Student: What is the target?

Tutor: An HTH araC/xylS-type domain-containing protein from unclassified Acidobacteriota, possibly just one domain of it. The site is mostly helical, with some adjoining loops.

Student: Here is the target sequence: MELLAMDQRIEKITLMIEENLHRELSLAWLAQAVNLSPSRMRHMFKTEVGITPTQYMQRLRMQRAKELLESTFLQVKEVRCRVGVNDDSHFVQEFKRAYGQTPLRYRTCYLEFMSEHEEFESDSHFRI

And the starting nanobody: EVQLVESGGGLVQAGGSLRLSCVASGIILSPFLNAWYRQPPGNERDWVATIDFSDTNYADSVKGRFTVSRDNAKNTLYLQMNSLEPEDTATYYCWDGLKKIWGQGTLVTVSS

Modelled complex:
Amino acid sequence: MELLAMDQRIEKITLMIEENLHRELSLAWLAQAVNLSPSRMRHMFKTEVGITPTQYMQRLRMQRAKELLESTFLQVKEVRCRVGVNDDSHFVQEFKRAYGQTPLRYRTCYLEFMSEHEEFESDSHFRI
Amino acid sequence: EVQLVESGGGLVQAGGSLRLSCVASGIILSPFLNAWYRQPPGNERDWVATIDFSDTNYADSVKGRFTVSRDNAKNTLYLQMNSLEPEDTATYYCWDGLKKIWGQGTLVTVSS
């Protein structure tokens, strides 16, 4: 159950961002969907979440990039495109700020970690 | 199972301090966007504090008294609460904002 502390309009905004992460989203479109002006939507969101809707979207893009680096063999530039980030250096800088490493080094360290911790990734396969 | 578990609540005198902890299990906390909320008895849940990377933001009512922090090595979010007032009485919840996961809450009671 329960996100009762969250305004239902916040829930709708976050879902819309999640579903449209790969493209440009206008704050005006988000605000209209919840019957608010853009400035009132931004204020409400910041008061309820503690960051702006734009910051929230940027954080989701980095989380999605991390997931793609872990679960696919897409090149770093392909991951960047999939998460809606247009600038290579901006992507690397933001990912490094979020996860402490470049996207490539993150993937390398992740794959090394997973090969050392077999129980988490293919426990059922190795028991046979 | 994925869960967030708060601890450190209890009864404290006005002017006192408490430190709340929120330990994530089955999941690694997002490296950004974690927050504390509180629900006073009979009232709506209110935002308290958010940590996003190393940046922190606070509700006006707690600014200067509360400090949110995160220890990634321990997979734990903290809320240091100082100069507590009776109005701080509430159940405190932690939240991972990108994974949209809530903890079960820990009760803080501030007596005068």

Tutor: Numbering is sequential along each chain. Mutations are the binder's, and their contact partners are the target's. All structures and effects here are computed predictions of the interface, not measurements.

Student: The opening round tries L33I and K100L. CDR1's L33 rests against target I51 and Y56, while CDR3's K100 hydrogen-bonds to T14 and pairs with E18. Good idea or bad idea?

Tutor: Bad idea; predicted binding drops sharply. No reliable complex emerges, so contacts cannot explain it, though leucine cannot replace lysine's salt bridge.

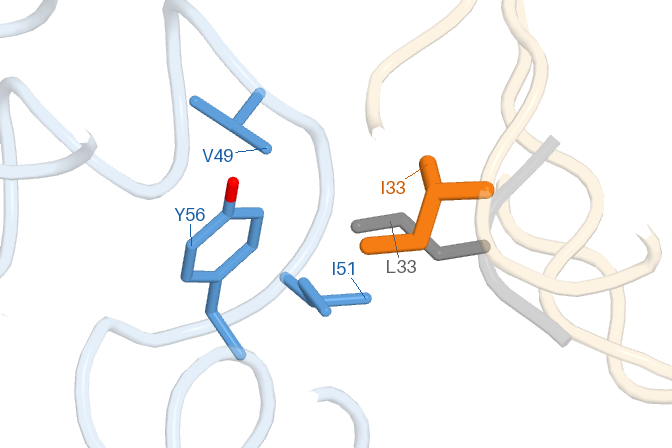
L33I near target V49, I51 and Y56, with the old side chain gray, the new one orange and target residues blue. In every panel, a dashed line is a polar contact in that particular model; only those that persist from model to model count as bonds in the text.

Student: Binder S30 grazes target Q63, and CDR2's F53 lies against R59, R97 and A98. Do S30N and F53G impair binding?

Tutor: Yes, severely, in the prediction. N30 only brushes target Y99 and G53 loses contact, while framework packing on M6 and E48 disappears. The pair may loosen the whole pose.

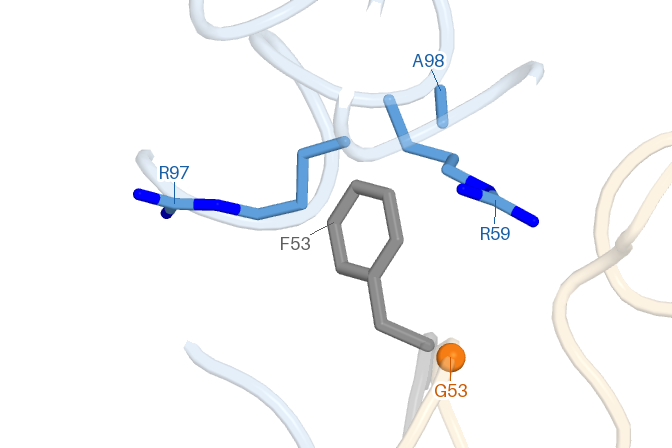
F53G with target R59, R97 and A98.

Student: Are F32E and K100R gain-of-affinity mutations? CDR1's F32 touches target R59, M62, A98 and Y99; K100 reaches T14 and E18.

Tutor: Yes, predicted affinity improves, making this the parent sequence. E32 forms a salt bridge with target K66 and hydrogen-bonds to Q63 and Y99. R100 keeps the E18 bridge and leans on L15. Charge matching probably helps, though neither mutation can claim the credit alone.

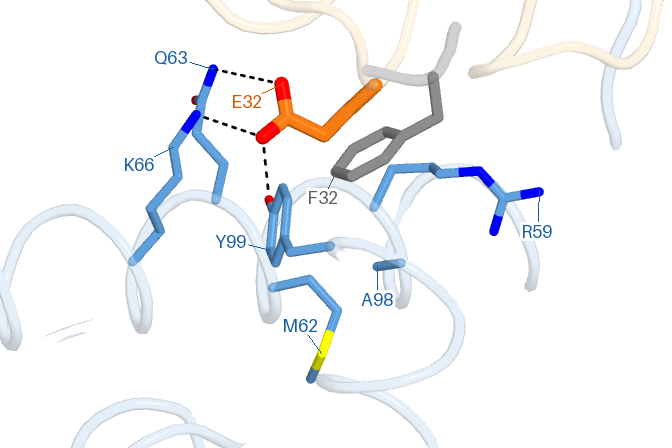
F32E with target R59, Q63, K66 and Y99.

Student: S30 now hydrogen-bonds to target Q63, and CDR3's L98 nestles against Y56, R59, L60 and Q63. S30N with L98Y: good or bad?

Tutor: Bad; modelled binding drops. Y98 hydrogen-bonds to target E67 but leaves Y56 and R59, and N30 gives up the Q63 bond. Here the losses apparently outweigh the gain.

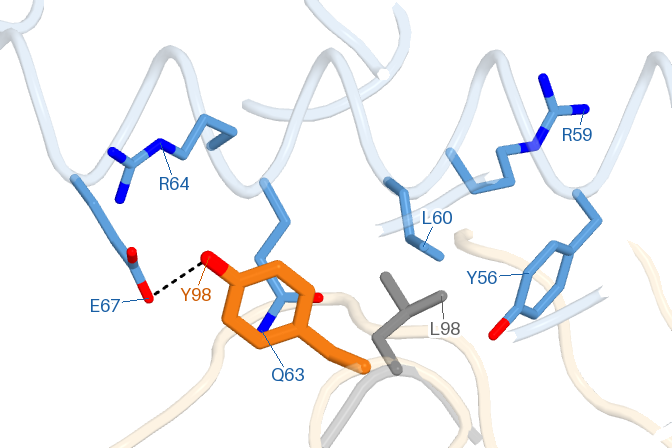
L98Y with target Y56, R59, Q63 and E67.

Student: Do S30N, N34L and F53G impair binding? S30 bonds to target Q63, N34 has no stable partner, and F53 contacts R59, A98 and Y99.

Tutor: No, predicted binding is left about intact, and the parent sequence stays. None of the new residues holds the target, and E32 loses Q63 and K66. The contacts don't explain why this is tolerated, but the ring at binder position 53 seems dispensable here.

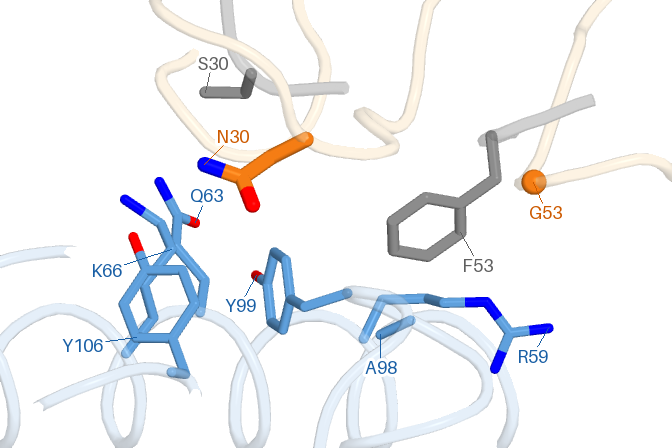
F53G and S30N with target R59, Q63, A98 and Y99.

Student: Is L29S with S30N and L98Y a gain? L29 makes no lasting contact, S30 has its Q63 bond, and L98 sits by target Y56 and R59.

Tutor: No, computed affinity falls. N30's backbone bonds to target Q63, and Y98 bonds to R64 and E67, but again leaves Y56 and R59. New hydrogen bonds need not repay lost packing.

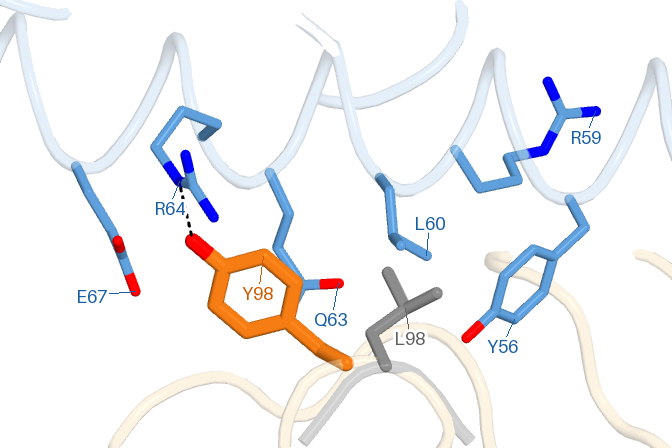
L98Y with target Y56, R59, R64 and E67.

Student: And just L29S and S30N, changing that idle leucine and the serine bonded to Q63? Good or bad?

Tutor: Neither, really. Predicted binding holds steady, so the parent sequence remains. S29 stays idle and N30 settles against target Y99. This implicates L98Y in the previous round's drop, at least in this background.

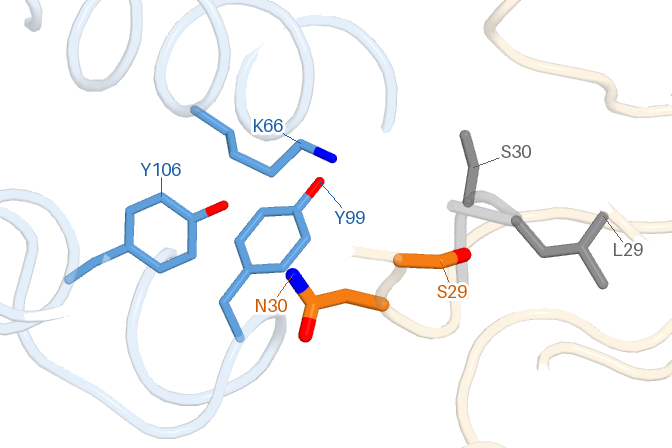
S30N and L29S near target K66, Y99 and Y106, with the old binder overlaid on the new pose.

Student: Do F53Y, N57W and L98K impair binding? F53 and L98 both touch target R59, and CDR2's N57 hydrogen-bonds to the G50 backbone.

Tutor: Yes, predicted binding is badly impaired, with no dependable pose to inspect. Lysine might be repelled by target R59, or tryptophan might crowd G50.

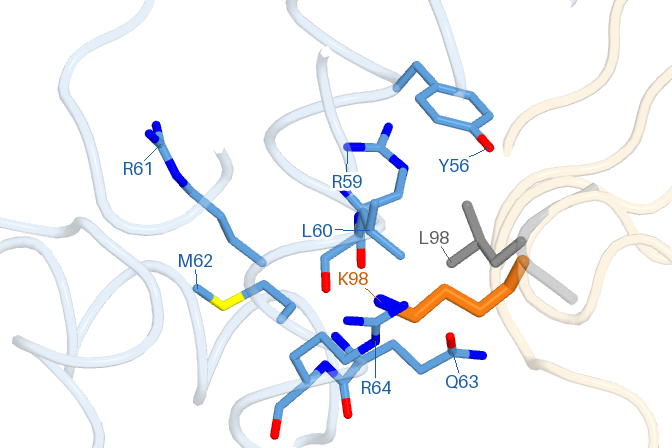
L98K near target Y56, R59, L60 and R64, with the variant overlaid on the earlier design's pose.

Student: Do N57G and R100W gain affinity? N57 holds target G50, and R100 engages L15 and E18.

Tutor: No, they reduce predicted affinity. G57 loses contact, and W100 lies against target M6, E11 and T14. That packing probably cannot replace both a hydrogen bond and a salt bridge.

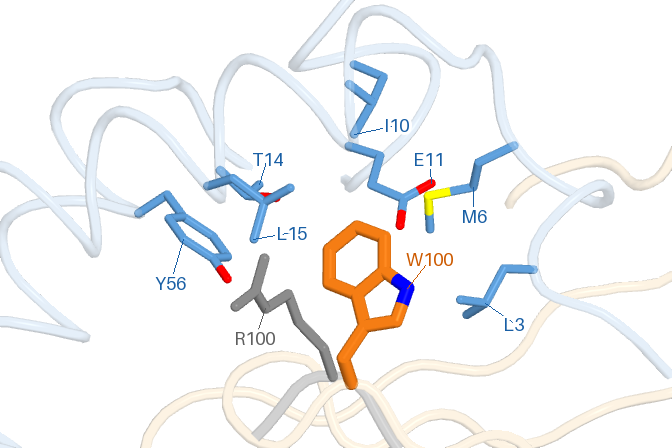
R100W with target M6, E11, T14 and L15.

Student: F53P and G97R: good or bad? F53 covers target R59, A98 and Y99, and the backbone of CDR3's G97 bonds to Y56.

Tutor: Bad; binding is expected to drop. R97 pairs with target E11 and touches M6, V49 and Y56, but the backbone bond is gone. P53 makes only glancing contact, and S30 and E32 lose their Q63 bonds. The larger side chain may shift the binder.

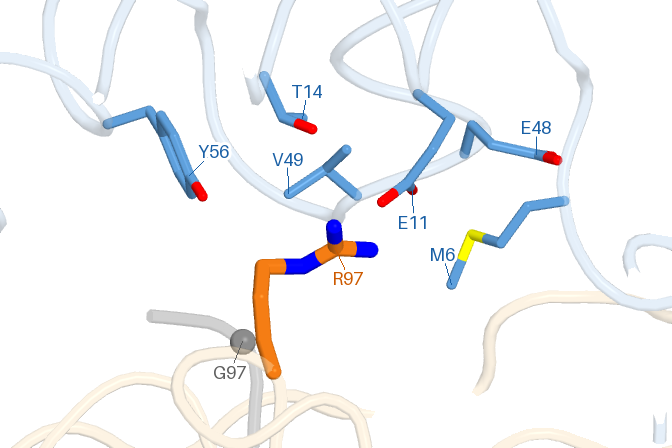
G97R with target M6, E11, V49 and Y56.

Student: Do S30N, P31L and S54G impair binding? S30 bonds to target Q63, P31 skims K66, and S54 has no steady partner.

Tutor: No, they improve predicted binding and give us a new parent sequence. N30 only brushes target K66, Y99 and Y106, while L31 and G54 stay clear. Framework R45 gains contact with A5. These contacts hardly explain the gain; altered loop shape is one possibility.

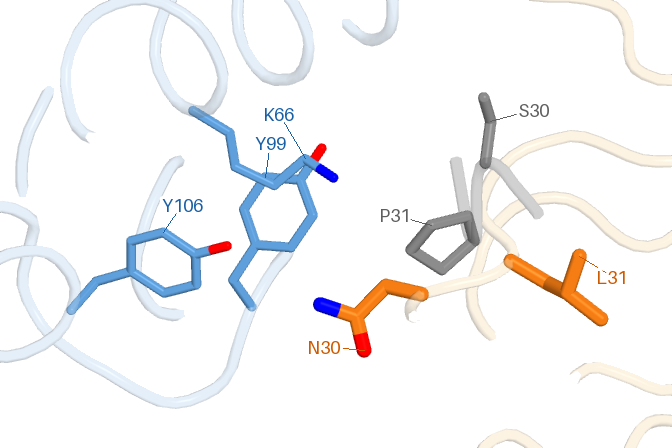
S30N and P31L near target K66, Y99 and Y106, with the old binder overlaid on the new pose.

Student: Are T50I and R100Q a gain? CDR2's T50 bonds to the target's V49 backbone, and R100 meets L15 and E18.

Tutor: No, modelled affinity falls steeply. I50 touches target G50 but has no hydroxyl for bonding, and Q100 bonds to Y56 instead of pairing with E18. N57 also loses its G50 bond. Polar anchors probably matter in both regions.

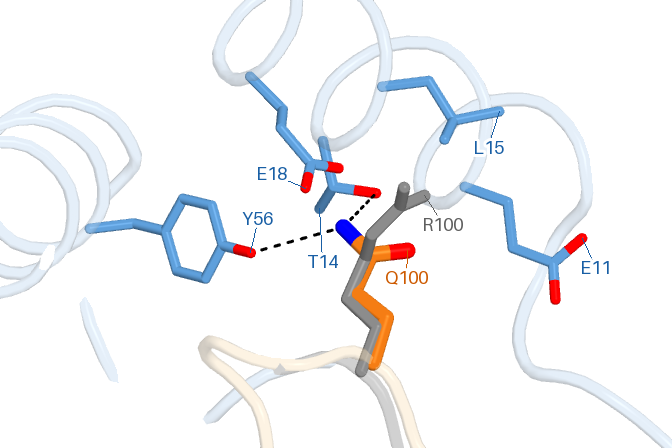
R100Q with target L15, E18 and Y56.

Student: N30D, D52A and N57T: good or bad? N30 grazes target K66, Y99 and Y106, CDR2's D52 touches I51 and pairs with R59, and N57 bonds to G50.

Tutor: Bad; predicted binding weakens. D30 merely skims target K66, and T57 preserves the G50 bond. A52 loses I51 and the salt bridge, a plausible cause even though binder D55 now pairs with R59.

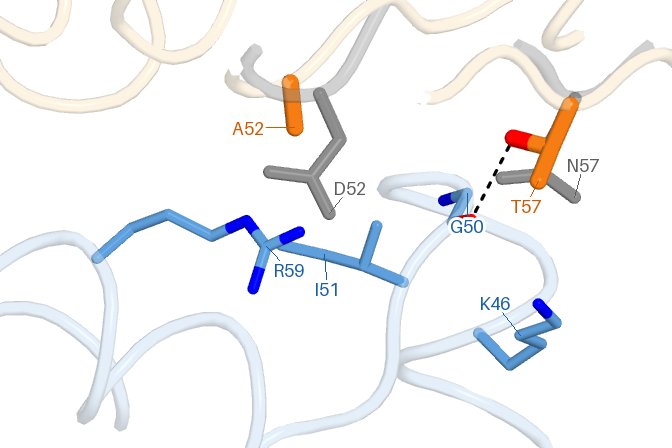
D52A and N57T with target G50, I51 and R59.

Student: Do E32F, D52V and F53Y impair binding? E32 engages target Q63, K66 and Y99, D52 meets I51 and R59, and F53 contacts R59, A98 and Y99.

Tutor: Yes, heavily, as modelled. F32 lies against target R59, L60 and Q63, V52 keeps its packing, and Y53 bonds to R59's backbone. But both mutated acids lose their salt bridges, suggesting this basic patch favors charge over hydrophobic bulk.

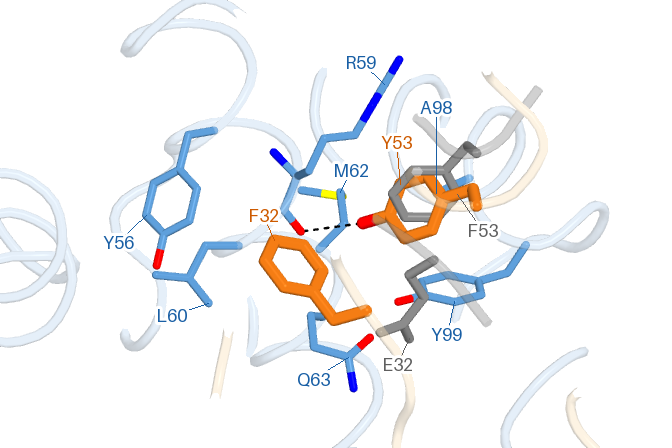
F53Y and E32F with target R59, Q63, A98 and Y99.

Student: Are L33T, D52L and F53Q a gain? L33 rests on target I51 and Y56, while D52 and F53 both meet R59.

Tutor: No, predicted affinity plunges, and no trustworthy pose forms. Losing hydrophobic packing and an acid together could be responsible, but there are no contacts to check.

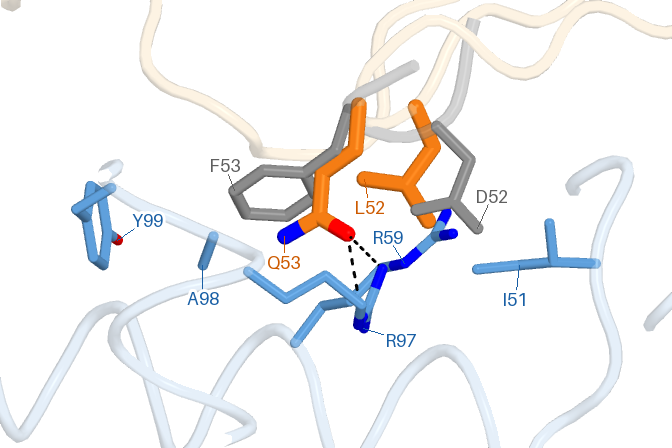
F53Q and D52L with target I51, R59, A98 and Y99.

Student: E32F, N34T and R100K: good or bad? E32 pairs with target K66, N34 is unengaged, and R100 meets L15 and E18.

Tutor: Bad; computed binding drops sharply. F32 touches target A98 and Y99, and T34 stays unengaged. K100 keeps the E18 bridge, trading L15 for T14, while framework contacts with M6 fade. Undoing the earlier F32E and K100R pair is the likely cause.

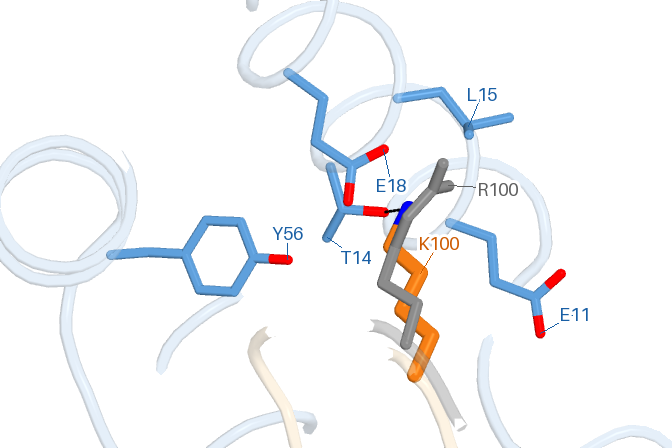
R100K with target T14, L15 and E18.

Student: Do F53G and L98Y impair binding? F53 contacts target R59, A98 and Y99; L98 contacts Y56, R59, L60 and Q63.

Tutor: No, predicted binding improves, and this becomes the parent sequence. Y98 lies along target Q63 and R64 and bonds to E67. G53 scarcely reaches R59, which now pairs with binder E32 and touches L33. Perhaps removing the ring lets CDR1 take over R59 as Y98 leaves it. Both mutations appeared in losing variants earlier, so context seems to matter.

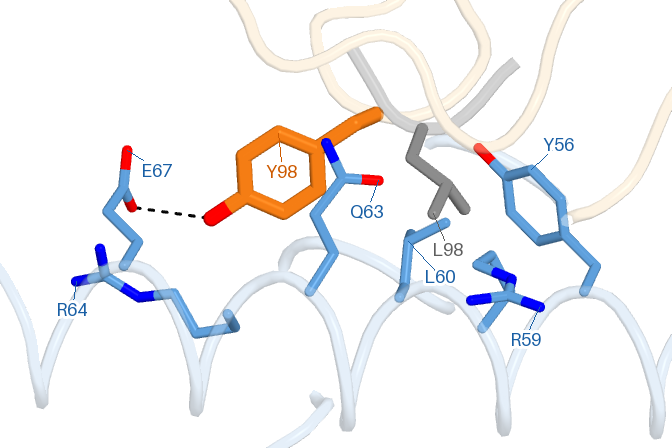
L98Y with target R59, Q63, R64 and E67.

Student: Are D52Y and N57Q a gain? D52 touches target I51 and pairs with R59, and N57 bonds to G50.

Tutor: No, predicted affinity falls greatly. Y52 bonds to target Q55 but forfeits the R59 bridge, and Q57 only grazes G50 and I51. Glutamine may be too long for that backbone bond.

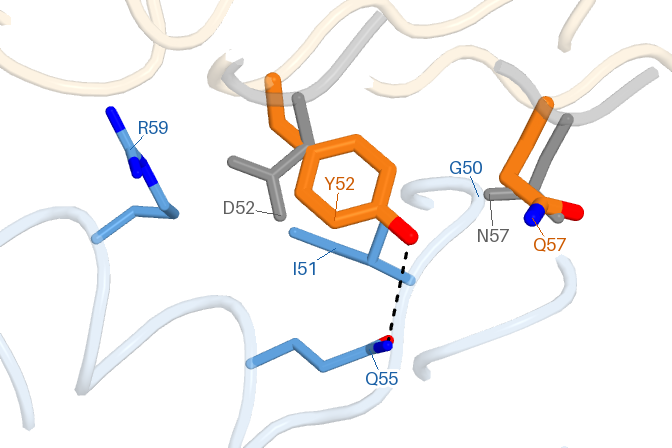
D52Y and N57Q with target G50, I51, Q55 and R59.

Student: Which design is best overall?

Tutor: The one carrying S30N, P31L, F32E, F53G, S54G, L98Y and K100R. Its modelled interface is confident, and it is predicted to bind far better than the start: EVQLVESGGGLVQAGGSLRLSCVASGIILNLELNAWYRQPPGNERDWVATIDGGDTNYADSVKGRFTVSRDNAKNTLYLQMNSLEPEDTATYYCWDGYKRIWGQGTLVTVSS

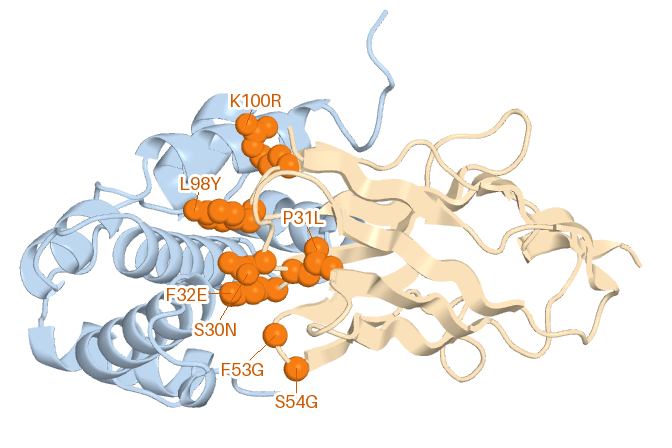
The final complex, with the target pale blue, the binder pale orange and side chains that differ from the start as orange spheres.

Student: So what does this target want?

Tutor: The predictions favor matched charges: binder E32 and D52 facing target K66 and R59, and binder R100 and K99 facing E18 and E67. They favor short polar residues at binder positions 50 and 57 for the backbone of target V49 and G50, and glycine at 97 beside Y56. Hydrophobic contact comes from binder L33 on I51 and Y56, with W47, W95 and W102 covering the region around V49 and M6. Tyrosine at binder position 98 pays off only with glycine at 53 and the remodelled loops.

Avoid neutralizing binder positions 32, 52 or 100, or enlarging 57 or 97. Every such variant is predicted to bind worse, though each carries other mutations that may share the blame.